Side-chain chemistry of a nanobody against a bacterial helix-turn-helix regulator

The site on this bacterial helix-turn-helix transcriptional regulator poses a problem of mixed chemistry. Its helices and adjoining loops present charged, polar and nonpolar side chains close together, so a binder has to cover greasy surface while compensating the polar groups it takes away from water.

Target sequence: MVEKIFRSQCPISSGLDLFGDKWSLLIVRDLLYHSERTFKDFSQSSENISSARLADRLSKLEKSGFLTKSKHPTNKKVFLYHLTQKGRDLAPILAEFVCWSNKYLNDHISEESKLFAEQLKDNREQVLSKYQNP

Starting nanobody: EVQLVESGGGLVQPGGSLRLSCAASGFGFDLFSMSWVRQAPGKGLEWIGRITPFDSTRYNPSLKSLVTISRDNSKNTLYLQMNSLRAEDTATYYCARNKPFYNSFDYWGQGTTVTVSS

Predicted complex (target, then binder):
């Protein structure tokens, strides 16, 4: 069966085909802040992703080259997930979500999110470099 | 594992000053905002303030003139300077890691006790 990955040659549409669901960028968000995470770590997110969706998204992100997994050093049934450089390069896209939400959803978002938006406004390149080039 | 260990508490006289430290390990300290929170005996938690990875600070308005938060990212250490201490500043002082994108904290220290008494 030939798998249709991309709906068109449009770069916006093509990005959405890879990470435009509700969960993929949240997985990337968590990995940008932590050097490694387990499946259990992801399942504890505030957005309440189901185990079936989480497993599906991790698999698709791995196959698309955004993350890798390795076996936990003391528990062979547990994987540790890490971003690739391709995955870390999604940080500027996440930053634009933060900036847009700070502008139009200001009354909804957390004070910590407003703080991060201030950091991006004042020091964008420096802030993004910490996540893209750790 | 994430660890936050406060130190520098003790007995001080009214009007005195004290600097608390919080040693952080097990995470990328320079990526996280950090907060100080205190709890007076028999009272609820009171947020003191927070500091970003880039030294931008925000304080509880009722405490703003009395405290200064700083950090040294090269030493993975958070600081709280307190001046002109009063009896009502007697409390256990905690450092806490701000959870990115939420109005909450995901890790706390064990606390250090400050007693302001003559």
């Amino acid at each position: 069966m030939v798998e249709k990955i991309f709906r068109s040659q449009c770069p916006i549409s093509s990005g959405l085909d890879l990470f435009g669901d509700k969960w993929s960028l949240l997985i990337v968000r968590d990995l940008l802040y932590h050097s490694e995470r387990t499946f259990k770590d992801f399942s504890q997110s505030s957005e309440n992703i189901s185990s079936a969706r989480l497993a599906d998204r991790l698999s698709k992100l791995e196959k698309s080259g955004f993350l890798t997994k390795s076996k936990h050093p003391t528990n062979k049934k547990v994987f540790l997930y890490h971003l690739t450089q391709k995955g870390r390069d999604l940080a500027p896209i996440l930053a634009e979500f933060v900036c847009w939400s700070n502008k139009y959803l200001n009354d909804h978002i957390s004070e910590e999110s407003k703080l991060f938006a201030e950091q991006l406004k004042d020091n964008r390149e420096q802030v993004l470099s910490k996540y893209q080039n750790p | 594992e994430v660890q936050l260990v406060e130190s520098g508490g003790g007995l001080v006289q009214p009007g005195g000053s004290l600097r608390l430290s919080c040693a952080a390990s097990g995470f990328g300290f320079d990526l996280f905002s950090m907060s100080w929170v205190r709890q007076a005996p028999g009272k609820g938690l009171e947020w003191i303030g927070r500091i970003t990875p880039f030294d931008s600070t925000r304080y509880n308005p009722s405490l703003k003139s009395l405290v200064t938060i700083s950090r040294d990212n090269s030493k993975n250490t958070l600081y709280l300077q307190m001046n002109s201490l009063r009896a009502e500043d007697t409390a256990t002082y905690y450092c806490a890691r701000n959870k990115p994108f939420y109005n909450s904290f995901d890790y706390w220290g064990q606390g250090t006790t400050v007693t302001v008494s003559s």

Numbering is sequential along each chain, with no antibody scheme applied. All structures and binding changes here are computed, not measured in the lab.

In the starting model, the nanobody's CDR1 lies against target Y33, K130 and Y131, while CDR2 follows the helical surface around target L115 and Q119. CDR3 reaches from target R29 and S46 to the stretch beginning at S110. Each candidate is a mutation of the working design, meaning the best one so far, and is judged against it.

1. The interface after F32→W in CDR1 is predicted to be far less stable. The phenylalanine rests against target Y33, whereas the tryptophan variant cannot be placed reliably on the target. Both side chains are aromatic, so the indole's extra bulk may be the trouble. F32 stays.

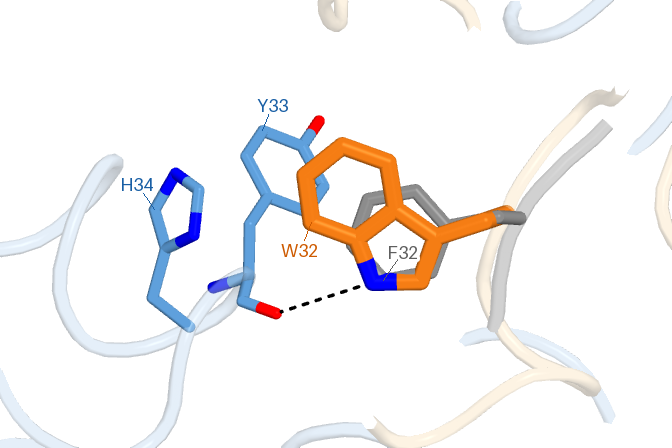
F32→W beside target Y33 and H34, with the old side chain gray, the new one orange and target residues blue. Only one of the repeated predictions is pictured each time, with dashes for its possible hydrogen bonds; a bond that most other predictions lack is treated as absent in the text.

2. The modelled effect of N103→Y in CDR3 is a large drop in target engagement. The asparagine fits against target S110 and E111 and hydrogen-bonds to the E111 backbone. Tyrosine yields no trustworthy arrangement, perhaps because a large ring cannot sit so near the main chain, and it is set aside.

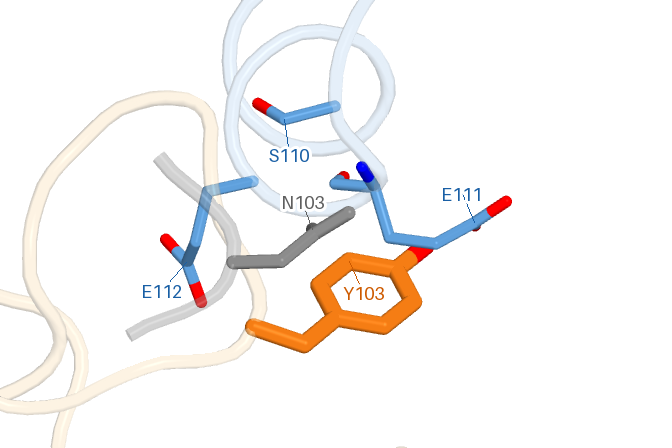
N103→Y laid onto the earlier design's pose, with target S110, E111 and E112.

3. Y102→R in CDR3 produces looser predicted binding. The tyrosine hydrogen-bonds to target R29 and E47, leans on S46 and makes a backbone hydrogen bond with S110. The variant's contacts are uncertain, but a cation would plausibly suit target E47 while repelling R29, whereas a neutral hydroxyl can partner either. Y102 is kept.

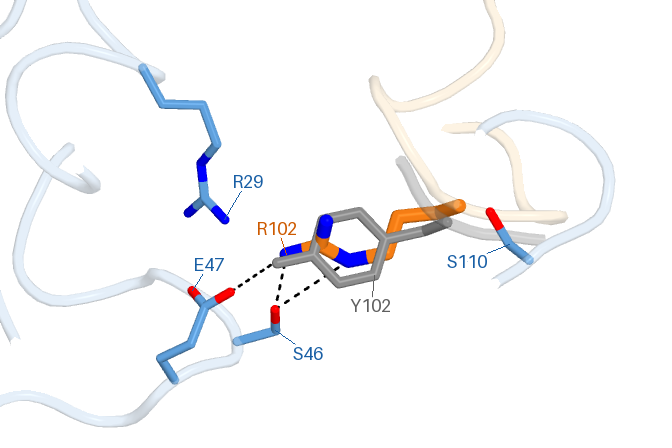
Y102→R among target R29, S46, E47 and S110.

4. With N98→R in CDR3, the target is expected to be engaged less well. The asparagine touches and hydrogen-bonds to target E112. Arginine looks a natural partner for a glutamate, yet no dependable complex emerges, possibly because it is too long for the gap. N98 remains.

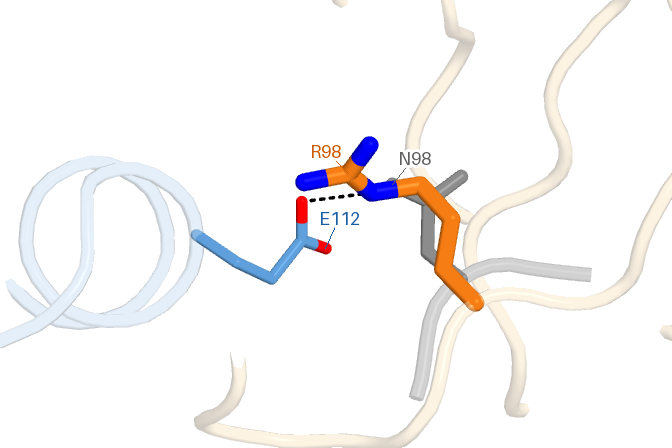
N98→R next to target E112.

5. The F54→N variant, altered in CDR2, underperforms the working design in predicted binding. The phenyl ring lies across target Q119, Q126, V127 and K130, where even the polar residues offer methylene groups to pack against. The variant has no well-defined placement, and a small amide probably covers that surface poorly. F54 stays.

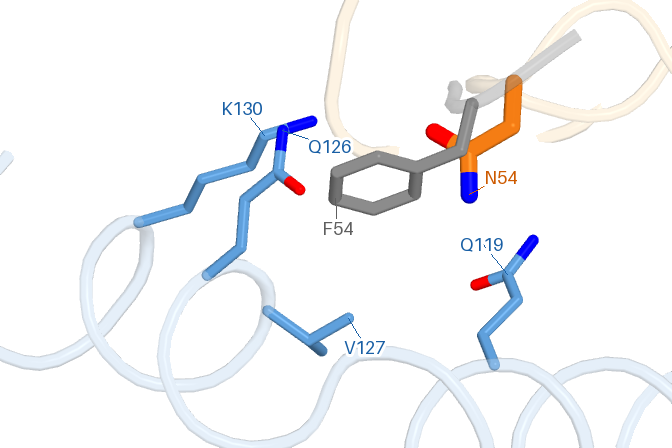
F54→N with target Q119, Q126, V127 and K130.

6. With N103→D in CDR3, the complex is predicted to form more readily. Aspartate keeps the packing against target S110 and E111 and extends the backbone hydrogen bonding from E111 to E112, although binder F101 loses its packing on target S113. These glutamates begin a helix, where exposed backbone NH groups would plausibly welcome a carboxylate despite the acidic side chains nearby. D103 joins the working design.

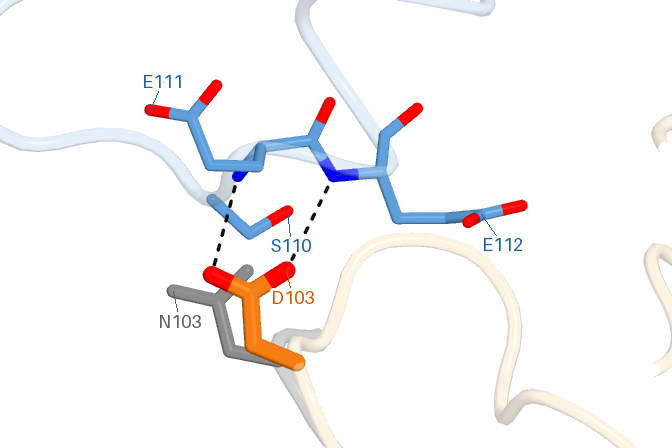
N103→D beside target S110, E111 and E112.

7. After F54→E in CDR2, the modelled interface is far less stable. The ring that covers target Q119, Q126, V127 and K130 is gone, and no reliable binding geometry takes its place. The cost of desolvating a carboxylate probably outweighs any attraction to target K130. F54 is retained.

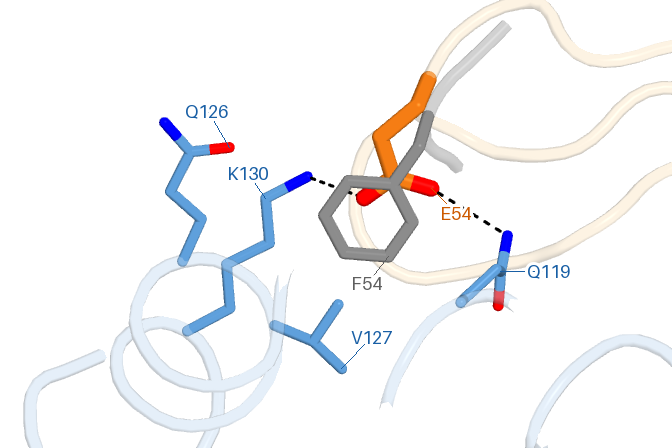
F54→E with target Q119, Q126, V127 and K130.

8. R58→Y in CDR2 leaves computed engagement comparable to the working design's. Although R58 forms salt bridges with target E111 and E118 in the starting model, here it only grazes L115 and E118. Tyrosine settles against target L115, and binder S56 gains a hydrogen bond to target Q119, but these gains bring no clear advantage. R58 stays.

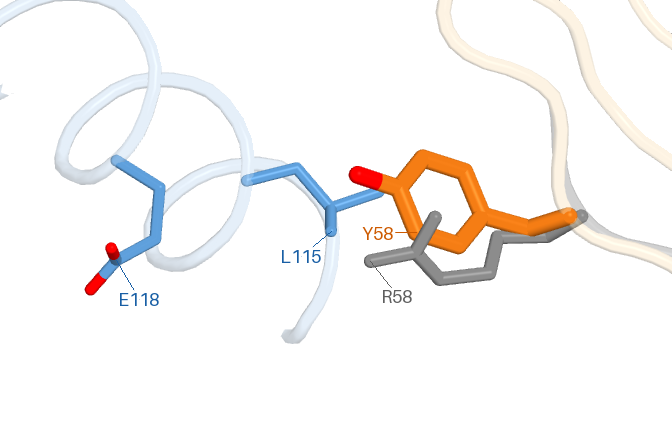
R58→Y near target L115 and E118.

9. L31→A in CDR1 gives much looser predicted binding. Leucine nestles against target Y33, K130 and Y131, whereas alanine makes only a backbone hydrogen bond to Y131. A methyl group presumably cannot fill the space among those rings and the lysine's aliphatic stem. L31 is kept.

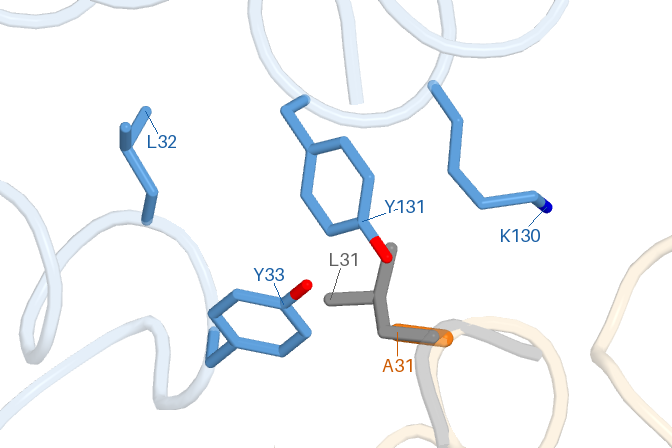
L31→A among target L32, Y33, K130 and Y131.

10. With P100→V in CDR3, the target is engaged less well in the model. Either residue contacts target Y33, and binder F101 even regains its packing on target S113, so the contacts do not explain the loss. Proline may help by restraining the loop's backbone, and it remains.

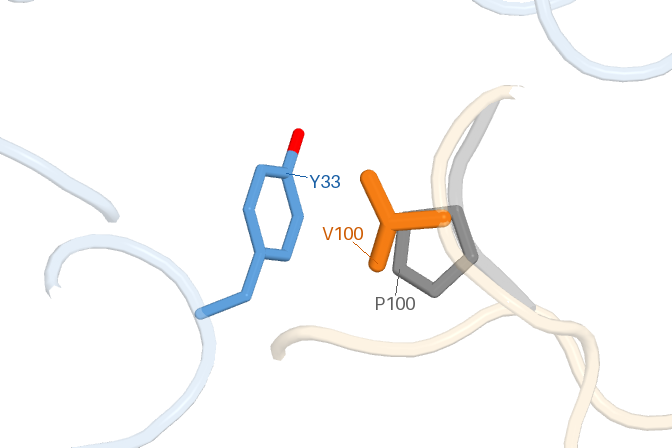
P100→V beside target Y33.

11. Predicted binding of the CDR3 variant D103→K falls far short of the working design's. Aspartate hydrogen-bonds to the backbone of target E111 and E112, while the lysine variant finds no convincing fit. Together with the tyrosine result, this suggests that the position needs a short hydrogen-bond acceptor, however attractive a cation looks beside glutamates. D103 stays.

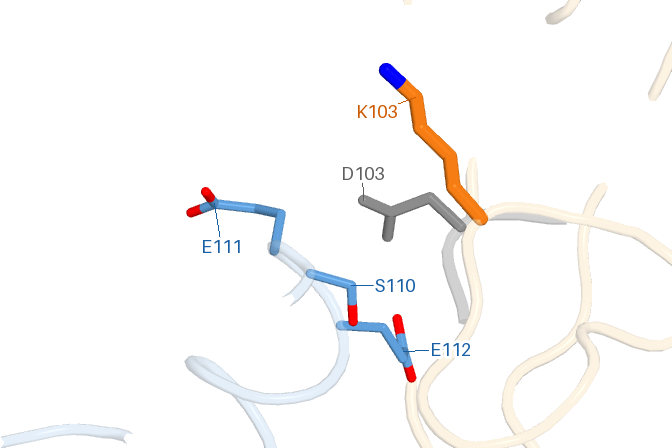
D103→K with target S110, E111 and E112.

12. If CDR2 takes S56→I, the complex is expected to form much more readily. Serine hardly reaches target Q119, but isoleucine packs against both E118 and Q119. Binder F54 also gains a backbone hydrogen bond to target Q119, and binder F101 recovers its packing on target S113. The larger aliphatic group probably seats the loop more snugly on the helix. I56 is carried forward.

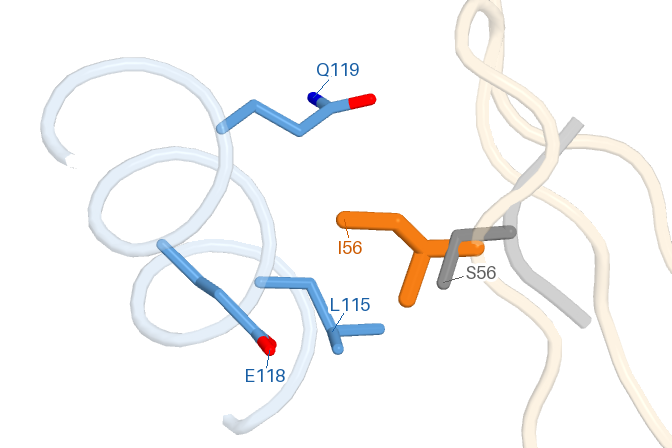
S56→I near target L115, E118 and Q119.

13. The interface after F101→N in CDR3 is computed to be far less stable. The phenyl ring sits among target R29, Y33, V98, S113 and F116, with backbone hydrogen bonds to S110 and S113. The variant cannot be positioned with confidence, and asparagine is likely too small and polar for this pocket. F101 is retained.

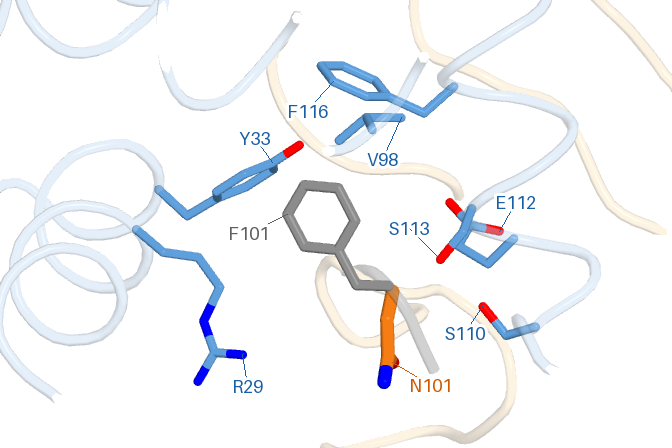
F101→N laid onto the earlier design's pose, with target R29, Y33, V98, S113 and F116.

14. The predicted effect of F101→V is reduced engagement. Valine preserves the backbone hydrogen bonds to target S110 and S113 and still touches R29, but no longer packs against Y33, V98, S113 or F116. Elsewhere, binder K99 loses its hydrogen bond to target S46, and binder F54 picks up target N123. Nonpolar character without the ring's reach seems insufficient, and F101 stays.

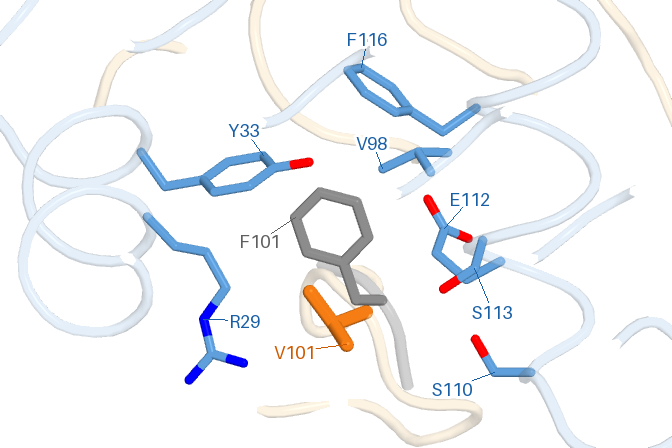
F101→V among target R29, Y33, V98, S110, S113 and F116.

15. I56→L in CDR2 produces about equivalent modelled binding. Isoleucine lies against target E118 and Q119, while leucine shifts to L115 and E118. This patch apparently accepts an aliphatic group of this size with either branching pattern. The working design keeps I56.

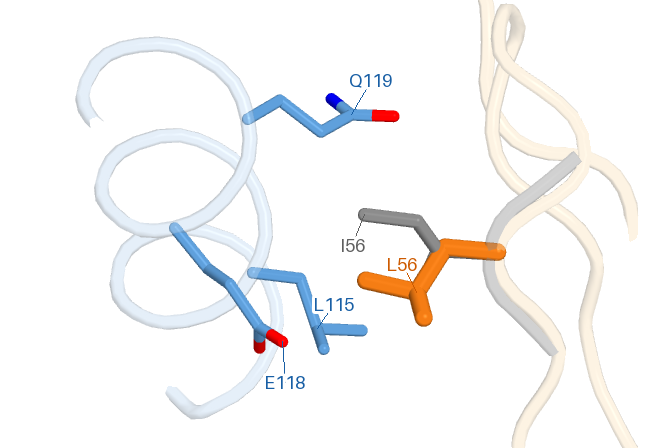
I56→L near target L115, E118 and Q119.

16. With G28→R in CDR1, the target is predicted to be engaged better. Glycine makes no consistent contact, whereas arginine hydrogen-bonds to the backbone of target K130, and binder F54 adds packing on target N123. The long side chain plausibly delivers a donor to a carbonyl otherwise out of reach. R28 enters the working design.

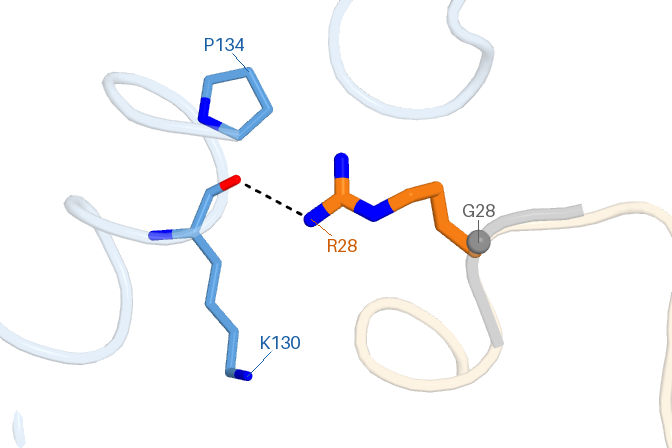
G28→R with target K130 and P134.

17. The CDR1 variant S33→T trails the working design in computed binding. Serine hydrogen-bonds to target E112, and threonine keeps that bond while adding packing against the same residue. The contacts alone do not account for the decline, though the extra methyl may crowd a tight spot. S33 remains.

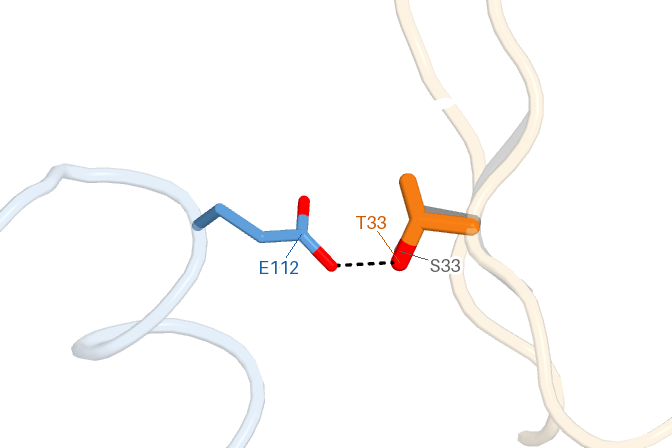
S33→T next to target E112.

18. If CDR1 takes S33→D, the complex is expected to form far less readily. The hydroxyl's hydrogen bond to target E112 gives way to a carboxylate pressed against that like charge. Binder R28 and Y102 lose their hydrogen bonds to target K130 and R29, respectively, and binder F101 loses packing on target S113. Repulsion probably unsettles the wider interface, and S33 is kept.

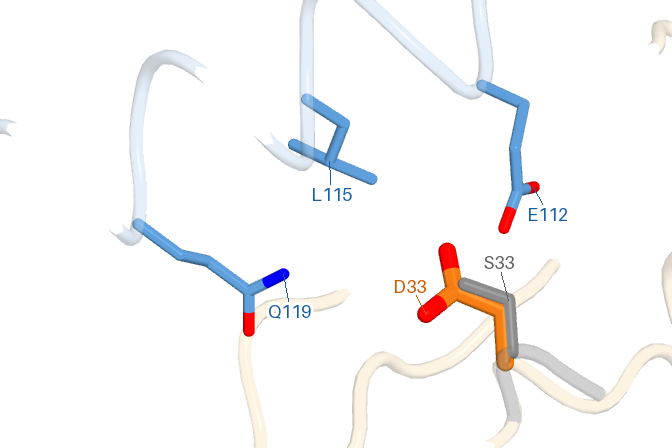
S33→D with target E112, L115 and Q119.

The best design in the series is candidate 16, which combines G28→R, S56→I and N103→D. Its interface is modelled with confidence, and its predicted binding is far better than the starting nanobody's.

Final sequence: EVQLVESGGGLVQPGGSLRLSCAASGFRFDLFSMSWVRQAPGKGLEWIGRITPFDITRYNPSLKSLVTISRDNSKNTLYLQMNSLRAEDTATYYCARNKPFYDSFDYWGQGTTVTVSS

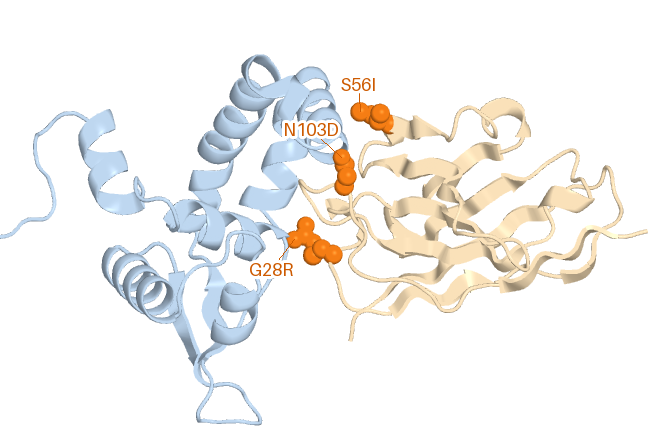
The final complex, with the target pale blue, the binder pale orange and side chains that differ from the start as orange spheres.

Against this target, the predictions favor substantial nonpolar side chains on every CDR. Binder F101 fills the pocket lined by target Y33, V98 and F116, binder F54 covers the surface around target V127, and binder L31 meets target Y33 and Y131. Binder position 56 does best with isoleucine or leucine against the target helix at E118, while F32 and P100 are preferred to the replacements tried beside target Y33.

The favored polar groups match particular partners, including the main chain. The binder benefits from aspartate at 103 for the backbone of target E111 and E112, arginine at 28 for the backbone of target K130, tyrosine at 102 between target R29 and E47, and a small serine at 33 for target E112. Binder position 58 accepts arginine or tyrosine.

The predictions argue against shrinking the binder's nonpolar side chains at 31 and 101, making 54 or 101 polar, adding bulk at 32, 33 or 103, and placing an acid at 33. They also disfavor long cations at 98, 102 and 103, where a nearby target glutamate is not reason enough to add a positive charge.